Refining an antibody against a Filimonas DnaA-domain protein

An arginine on a loop between helices marks this site on the target, a chromosomal replication initiator DnaA C-terminal domain-containing protein from Filimonas. The binder is an antibody Fv. All structures here are computed, and every effect on binding is a model's judgment of the interface rather than a measurement.

Target sequence: MANMLKRERGTFPANPDFEMWLVENKGNFALSSVAAVVCEALRVDIKHLRARDKPQWITDARQIYCYMARNLTNASYNEIAMRICRMHPSVISAERNIKDKIAIQDEIIVEKVNIVYSYFRRVEYANA

Starting antibody: VH: DVKLVESGGGLVKLGGSLKLSCAASGFTFDDYNLSWVRQTPEKRLELVAVIVPFINLAYYPDTVKGRFTISRDNAQNTLYLQMSSLKSEDTALYYCARFYPRPDEYDSYWGQGTTLTVSS VL: DVVMTQTPLSLPVSLGDQASISCRSSQSVSPNSPNTFLHWYLQKPGQSPKLLIYKISNRYSGVPDRFSGSGSGTDFTLKISRVEAEDLGVYFCSQDKQFVFTFGGGTKLEIK

Predicted complex (target, then binder):
């Protein structure tokens, strides 16, 4: 977990608070809550995540849902996949792809992940 | 087919309270963010509340925070705005709105509004 | 918080004139970002606001092609190539940031 973003590499795709926040919040969210926050933050419907559509904005949202679900919930790969009508290998691939894109500072993915993170923080403050 | 109908406006004294309603039809009520937007006599538009259904989140600007409460009744397809400690600057036409901006399509639906007048 | 500044506040025209309305945002807008978008609304007399242009330059369904939107960063423009009587009313720019909408002060398009 801690090695996903190494500080000395000069990559800064998400702020350091995000990486610590992921670690601190493992298992703190229900899977349905993660799906809802990702959908609202990235402006997609849950039915888009379940569909076979492949536009990049839907593909990005689906993969970010998988990534966030793996880091914030105790849900299994199968549980995460079932919510979006996929098989567990899709979740494994999505998690790896998002991790890799953060590591190389892919501008589009890092921006979307930061938007999702900021939305989770707004939800936390509303519930505090 | 989307329809939003506001009601409950009227004349209220300073410091008073009033509850607005918005009856919604033509869409799956639970699936959408719903908003209250007011238009002042100077024709300025201000978002005063939004409710996000999936994560039970409400947002209010500082001008109304602590005085206004947005809520929804999913069984009745009705959105509410409870207003208290009313000030003269709260005098406005209050719209119920559904904003649903998407990367590849946009919808924006507004009701006809209901007028609140706050008198001294 | 986002602040939207519209100019002019009042725009008197003759029918058939070109019209141009400016909107400046305190925060940058990107058409490729899901975080923040810029829109234009028209409120005709006695009506609620109606969506005219979304995501800077896209005309909403049923909007005539004499309306065009442009701009980038913080500066945006709505143009009407030939004003018709049905175009009269108050124009608002709006920035949505996630689920929060902020509106400009409005521009009243009216007959000289």
């Amino acid at each position: 977990m801690a090695n996903m973003l190494k500080r000395e590499r000069g990559t800064f795709p998400a702020n350091p608070d995000f990486e610590m926040w992921l670690v601190e919040n493992k298992g703190n969210f229900a899977l349905s809550s993660v799906a809802a926050v990702v959908c609202e933050a990235l402006r997609v419907d849950i039915k888009h995540l379940r569909a076979r559509d492949k536009p990049q904005w839907i593909t990005d949202a689906r993969q970010i849902y998988c990534y966030m679900a793996r880091n914030l919930t105790n849900a299994s790969y199968n549980e995460i996949a079932m919510r979006i009508c996929r098989m567990h290998p899709s979740v494994i691939s999505a998690e790896r792809n998002i991790k890799d894109k953060i590591a190389i500072q892919d501008e589009i993915i890092v921006e979307k992940v930061n938007i999702v993170y900021s939305y989770f923080r707004r939800v936390e403050y509303a519930n505090a | 087919d989307v329809k939003l109908v506001e009601s409950g406006g009227g004349l209220v004294k300073l410091g008073g309270s009033l509850k607005l309603s918005c009856a919604a039809s033509g869409f799956t009520f639970d699936d959408y963010n719903l908003s209250w937007v007011r238009q002042t006599p100077e024709k300025r538009l201000e978002l005063v509340a939004v409710i996000v259904p999936f994560i039970n989140l409400a947002y209010y600007p500082d001008t109304v925070k602590g005085r206004f409460t947005i809520s929804r009744d999913n069984a009745q397809n009705t959105l509410y705005l409870q207003m208290s400690s009313l000030k003269s600057e709260d005098t406005a036409l209050y719209y119920c709105a559904r904003f649903y901006p998407r990367p590849d399509e946009y919808d924006s639906y507004w009701g006809q509004g209901t007028t609140l007048t706050v008198s001294s | 918080d986002v602040v939207m500044t519209q100019t002019p506040l009042s725009l008197p025209v003759s029918l058939g004139d070109q019209a141009s309305i400016s909107c400046r945002s305190s925060q940058s807008v990107s058409p490729n970002s899901p975080n923040t978008f810029l829109h234009w609304y028209l409120q005709k007399p006695g009506q609620s606001p109606k969506l005219l242009i979304y995501k800077i330059s896209n005309r909403y369904s049923g909007v005539p092609d004499r309306f065009s939107g442009s701009g980038s960063g913080t500066d945006f423009t709505l143009k009407i190539s030939r004003v018709e009587a049905e175009d009269l009313g108050v124009y608002f720019c709006s920035q949505d940031k996630q689920f929060v909408f902020t509106f400009g002060g409005g521009t009243k398009l009216e007959i000289k």

Numbering is sequential along each chain. Antibody residues are labelled heavy or light, and unlabelled residues are the target's. At the start, heavy CDR-H3 and light CDR-L1 and CDR-L3 surround that arginine, R43. Each step builds on the best design so far.

The first step is heavy D104->E + light F99->K. The aspartate lies against W57 and the phenylalanine against Y119. Predicted binding is reduced, and the model cannot place the antibody reliably. Trading an aromatic ring for a charge may cost packing, though the longer acid could also contribute.

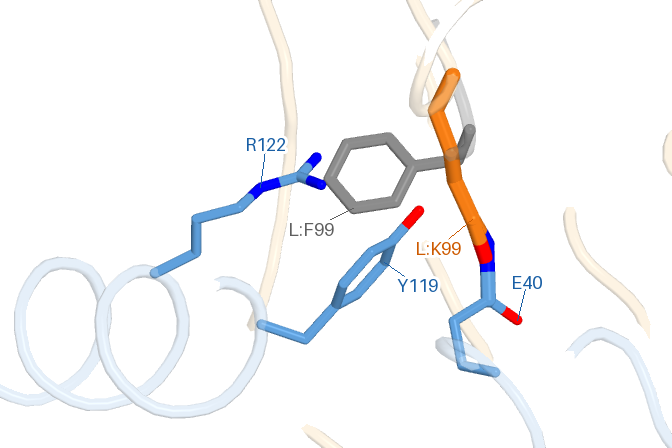
Light F99->K near target E40, Y119 and R122, with the old side chain gray, the new one orange and the target blue. These views use one predicted model apiece and draw its polar contacts as dashes; the text follows the consensus of the predictions, so the two can differ.

Light Q98->L replaces a CDR-L3 glutamine that hydrogen-bonds to S118 and R122 and rests on Y119. This is expected to hurt. No dependable pose emerges; leucine presumably gives up the polar contacts without a compensating fit.

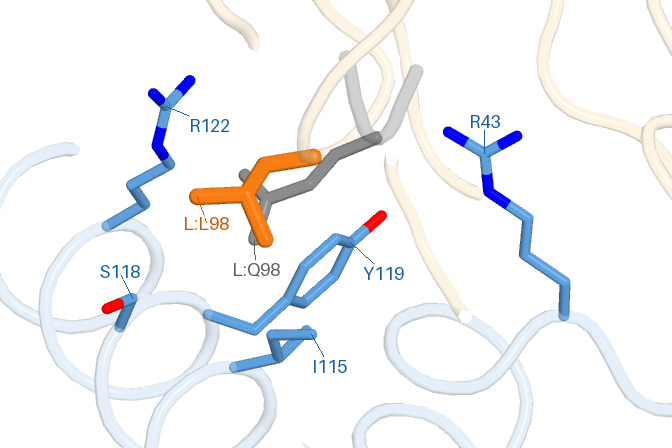
Light Q98->L with target R43, S118, Y119 and R122.

Light F37->E + light D96->E changes a ring that lies against R43 and an aspartate that forms a salt bridge with it. The result is a predicted loss, with the pose uncertain. Extra negative charge near the arginine apparently cannot replace the original shapes.

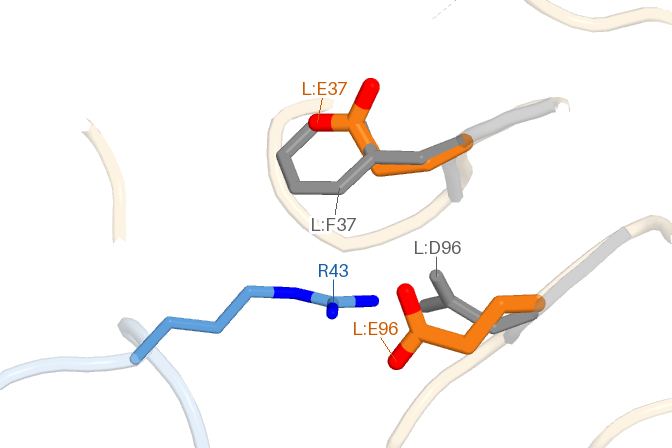
Light F37->E + light D96->E beside target R43, with the variant overlaid on the earlier design's pose.

Light Q98->P returns to the glutamine touching S118, Y119 and R122. Predicted binding is improved, and the change is kept. Proline nestles against A41, R43 and Y119, with a backbone hydrogen bond to Y119, while light D96 gains a backbone hydrogen bond to R43. Since leucine does not help, the likely cause is proline's compact ring and its restraint of the loop, rather than hydrophobicity alone.

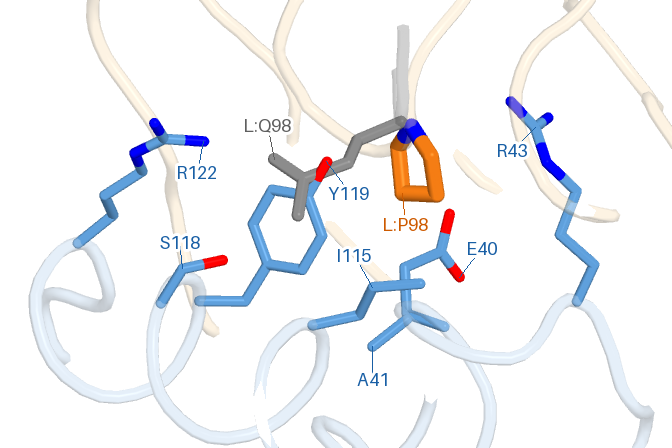
Light Q98->P with target A41, R43 and Y119.

Light F37->V + light D96->N again alters the ring and the salt bridge at R43. The antibody is much less likely to bind, by the model, and has no settled pose. Valine offers less surface and asparagine lacks the charge, so either could be responsible.

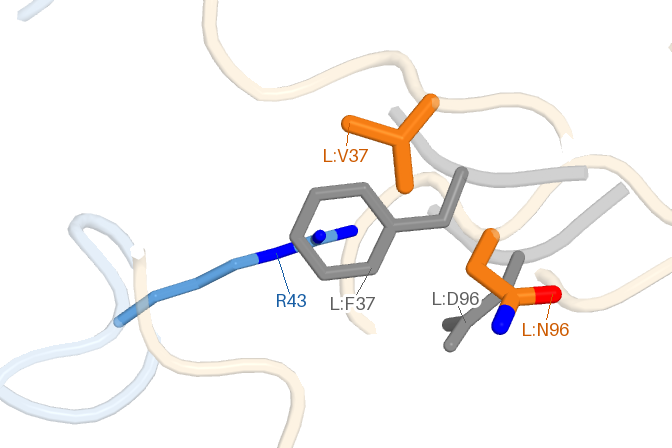
Light D96->N + light F37->V beside target R43.

Next comes heavy N33->S + light K97->T + light V100->I. The asparagine hydrogen-bonds to E40, the lysine grazes R43 and Y119, and the valine just reaches R122. This gives a large predicted gain, and all three are carried forward. Isoleucine now presses against R122, while serine only brushes E40 and threonine brushes R43 and R122. Heavy P53 settles on E40, and heavy P101 exchanges its packing on R43 for a backbone hydrogen bond. Fuller packing and one less positive charge near the arginines may both help, but the credit cannot be divided.

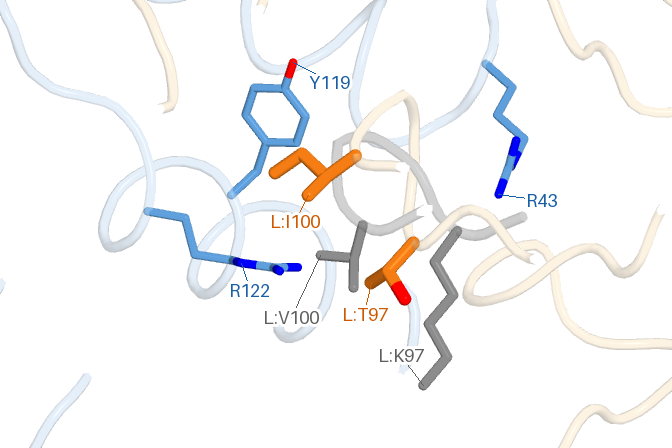
Light K97->T + light V100->I with target R43, Y119 and R122.

In heavy R102->H + light F37->P + light T97->L, the old arginine skims R43 and D45, the phenylalanine lies against R43, and the threonine skims R43 and R122. Predicted binding is sharply reduced, leaving no trustworthy pose. Proline removes the aromatic face and may distort CDR-L1, although its effect is not isolated.

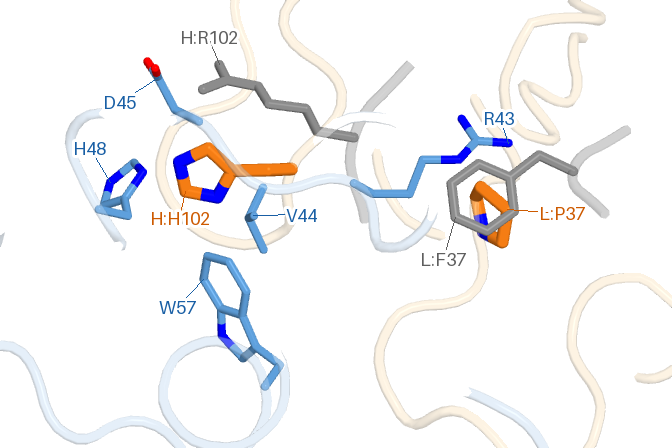
Heavy R102->H + light F37->P with target R43, D45 and W57.

Light P34->Y replaces a CDR-L1 proline that has a backbone hydrogen bond to R43. It is predicted to be very harmful. Tyrosine reaches K112, but that bond disappears, along with the hydrogen bond from light S33 to E111 and the packing of heavy P103 on R43 and light I100 on R122. Such scattered losses suggest that the bulky replacement shifts how the antibody sits.

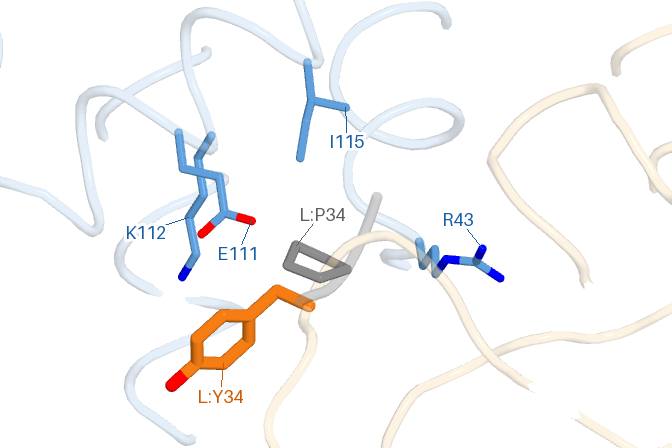
Light P34->Y with target R43, E111 and K112.

Heavy L57->I + light F37->I + light T97->I changes a leucine resting on S33, V123 and Y125, the ring against R43, and the threonine grazing R43 and R122. The combination is expected to hurt. Heavy I57 keeps its partners and adds V37, but neither light isoleucine holds a lasting contact. Heavy R102 gains packing on D45 and light F99 a backbone hydrogen bond to Y119, yet heavy P53 leaves E40, and heavy P101 and light P34 lose their backbone bonds to R43. The looser hold on R43 probably outweighs the additions.

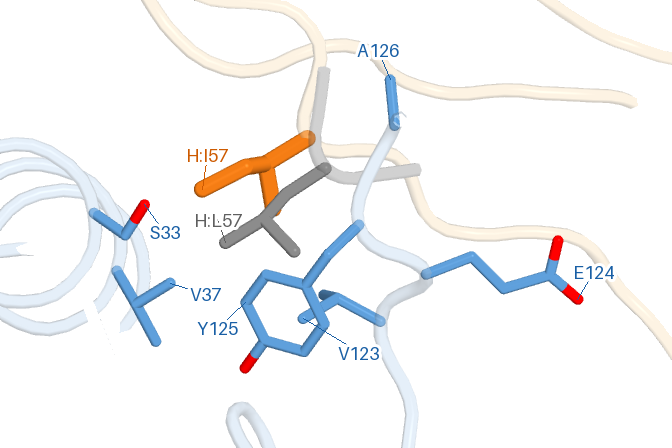
Heavy L57->I with target S33, V37, V123 and Y125.

The next step is heavy P53->S + heavy Y100->S + light I100->L. The proline sits on E40, the tyrosine grazes D45, and the isoleucine rests on R122. Predicted binding is reduced. Leucine still meets R122, but heavy S53 only brushes E40, heavy S100 only brushes R43, and heavy P101 loses its backbone bond to R43. The serines may support their loops less well than the rings did.

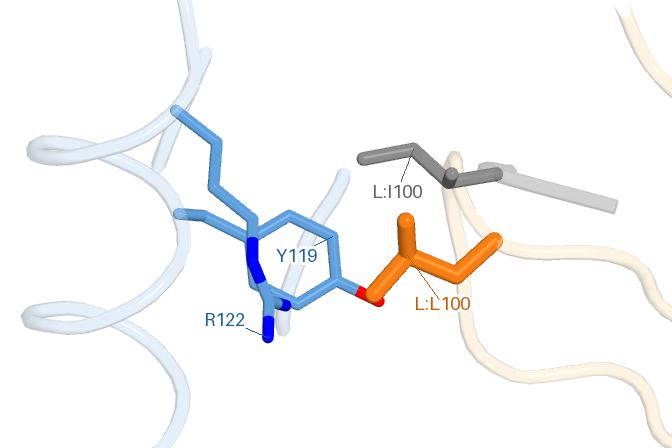
Light I100->L with target Y119 and R122.

Heavy L57->M + heavy Y59->F + light D96->S alters the leucine on S33, V123 and Y125, a tyrosine on R122, and the aspartate paired with R43. A large predicted loss follows, with no reliable placement. The missing salt bridge is a plausible cause, though the heavy changes may add to it.

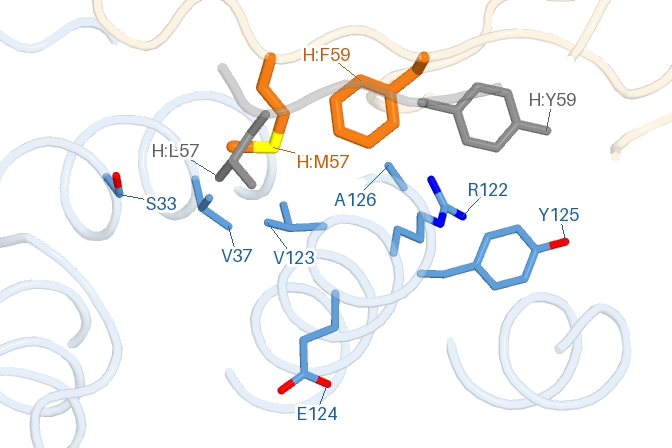
Heavy L57->M + heavy Y59->F with target S33, R122, V123 and Y125.

Light D96->Q changes only the aspartate, with its salt bridge and backbone hydrogen bond to R43. The model finds binding much less likely and cannot settle on a pose. Glutamine is both neutral and longer. Together with the glutamate, asparagine and serine variants, this suggests that the position needs a short, charged side chain.

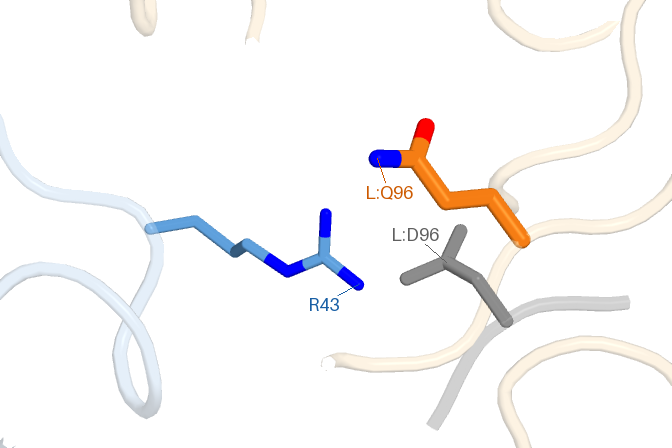
Light D96->Q beside target R43.

In heavy L57->R + light P34->V + light F99->L, the old leucine touches S33, V123 and Y125, the proline bonds to R43, and the phenylalanine now lies against E40. These changes are expected to hurt badly, and the pose becomes uncertain. Arginine brings charge to a largely nonpolar patch and valine may reshape CDR-L1, but no single cause stands out.

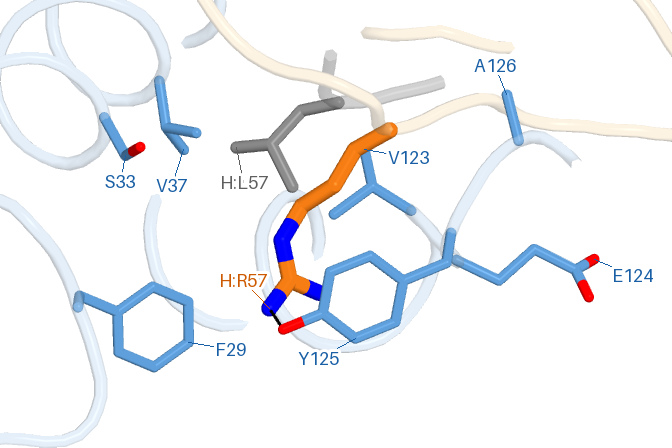
Heavy L57->R with target S33, V123 and Y125.

Heavy Y59->V + heavy Y100->K replaces the tyrosine resting on R122 and the one grazing D45. The pair is predicted to be harmful. Valine makes no persistent contact, and lysine only brushes D45 despite its opposite charge. Heavy P101 gains packing on R43, but heavy P53, heavy L57 and heavy Y60 lose packing on E40, S33 and E124, respectively. Removing the ring beside R122 may unsettle CDR-H2.

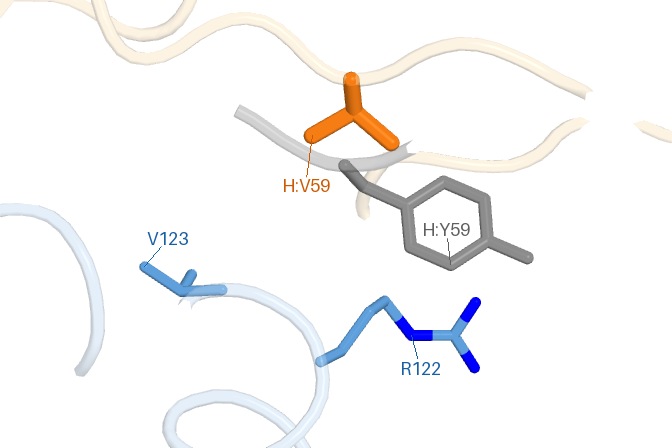
Heavy Y59->V with target R122 and V123.

Heavy F54->N + heavy I55->T changes a phenylalanine that no longer touches the target consistently and an isoleucine resting on S33 and A36. Predicted binding is improved, and both are kept. Asparagine also stays clear of the target, while threonine retains only S33. The contacts do not explain the gain; polar residues may simply suit this loop edge.

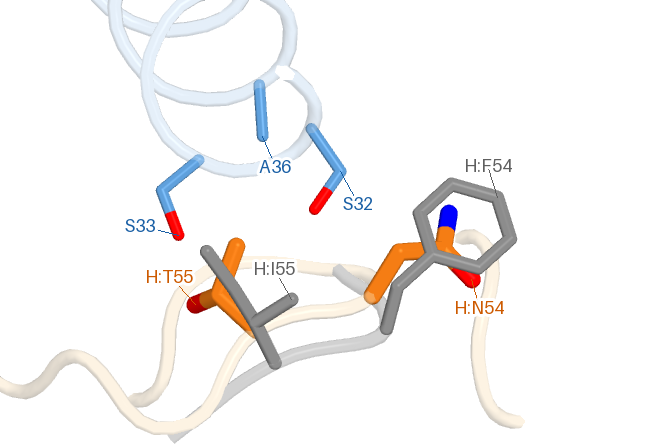
Heavy I55->T + heavy F54->N with target S32, S33 and A36.

This is the best design overall, with a confidently modelled interface and a large predicted gain over the start. It carries heavy N33->S + heavy F54->N + heavy I55->T + light K97->T + light Q98->P + light V100->I.

Final antibody: VH: DVKLVESGGGLVKLGGSLKLSCAASGFTFDDYSLSWVRQTPEKRLELVAVIVPNTNLAYYPDTVKGRFTISRDNAQNTLYLQMSSLKSEDTALYYCARFYPRPDEYDSYWGQGTTLTVSS VL: DVVMTQTPLSLPVSLGDQASISCRSSQSVSPNSPNTFLHWYLQKPGQSPKLLIYKISNRYSGVPDRFSGSGSGTDFTLKISRVEAEDLGVYFCSQDTPFIFTFGGGTKLEIK

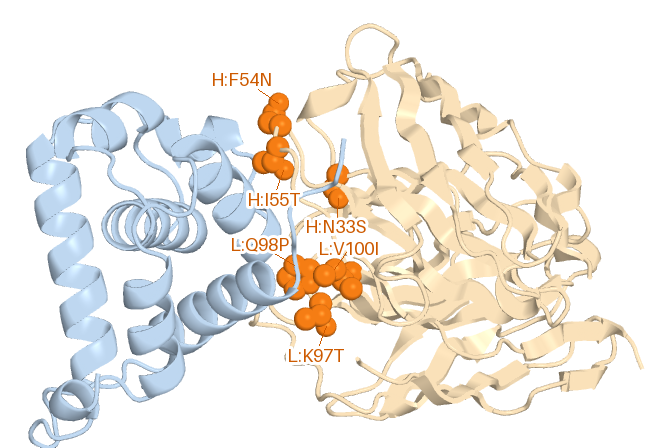
The final complex, with the target pale blue, the antibody pale orange and side chains that differ from the start as orange spheres.

For this target, the predictions favor a close fit around R43: a short acid at light 96, prolines at light 34 and 98, and backbone hydrogen bonds involving light P34, light N35, light D96 and heavy P101. An aromatic ring at light 37 also seems preferred, though it is never changed alone.

Beyond that arginine, they favor an aliphatic side chain at light 100 and a ring at heavy 59 against R122, a hydrophobic residue at heavy 57 against V123 and Y125, and rings at heavy 53 and light 99 against E40. Small polar residues suit heavy 33, 54 and 55 and light 97. These preferences come from combined changes and are less certain. The predictions argue against neutralizing light D96, putting bulk at light 34, and gaining peripheral contacts at the cost of the hold on R43.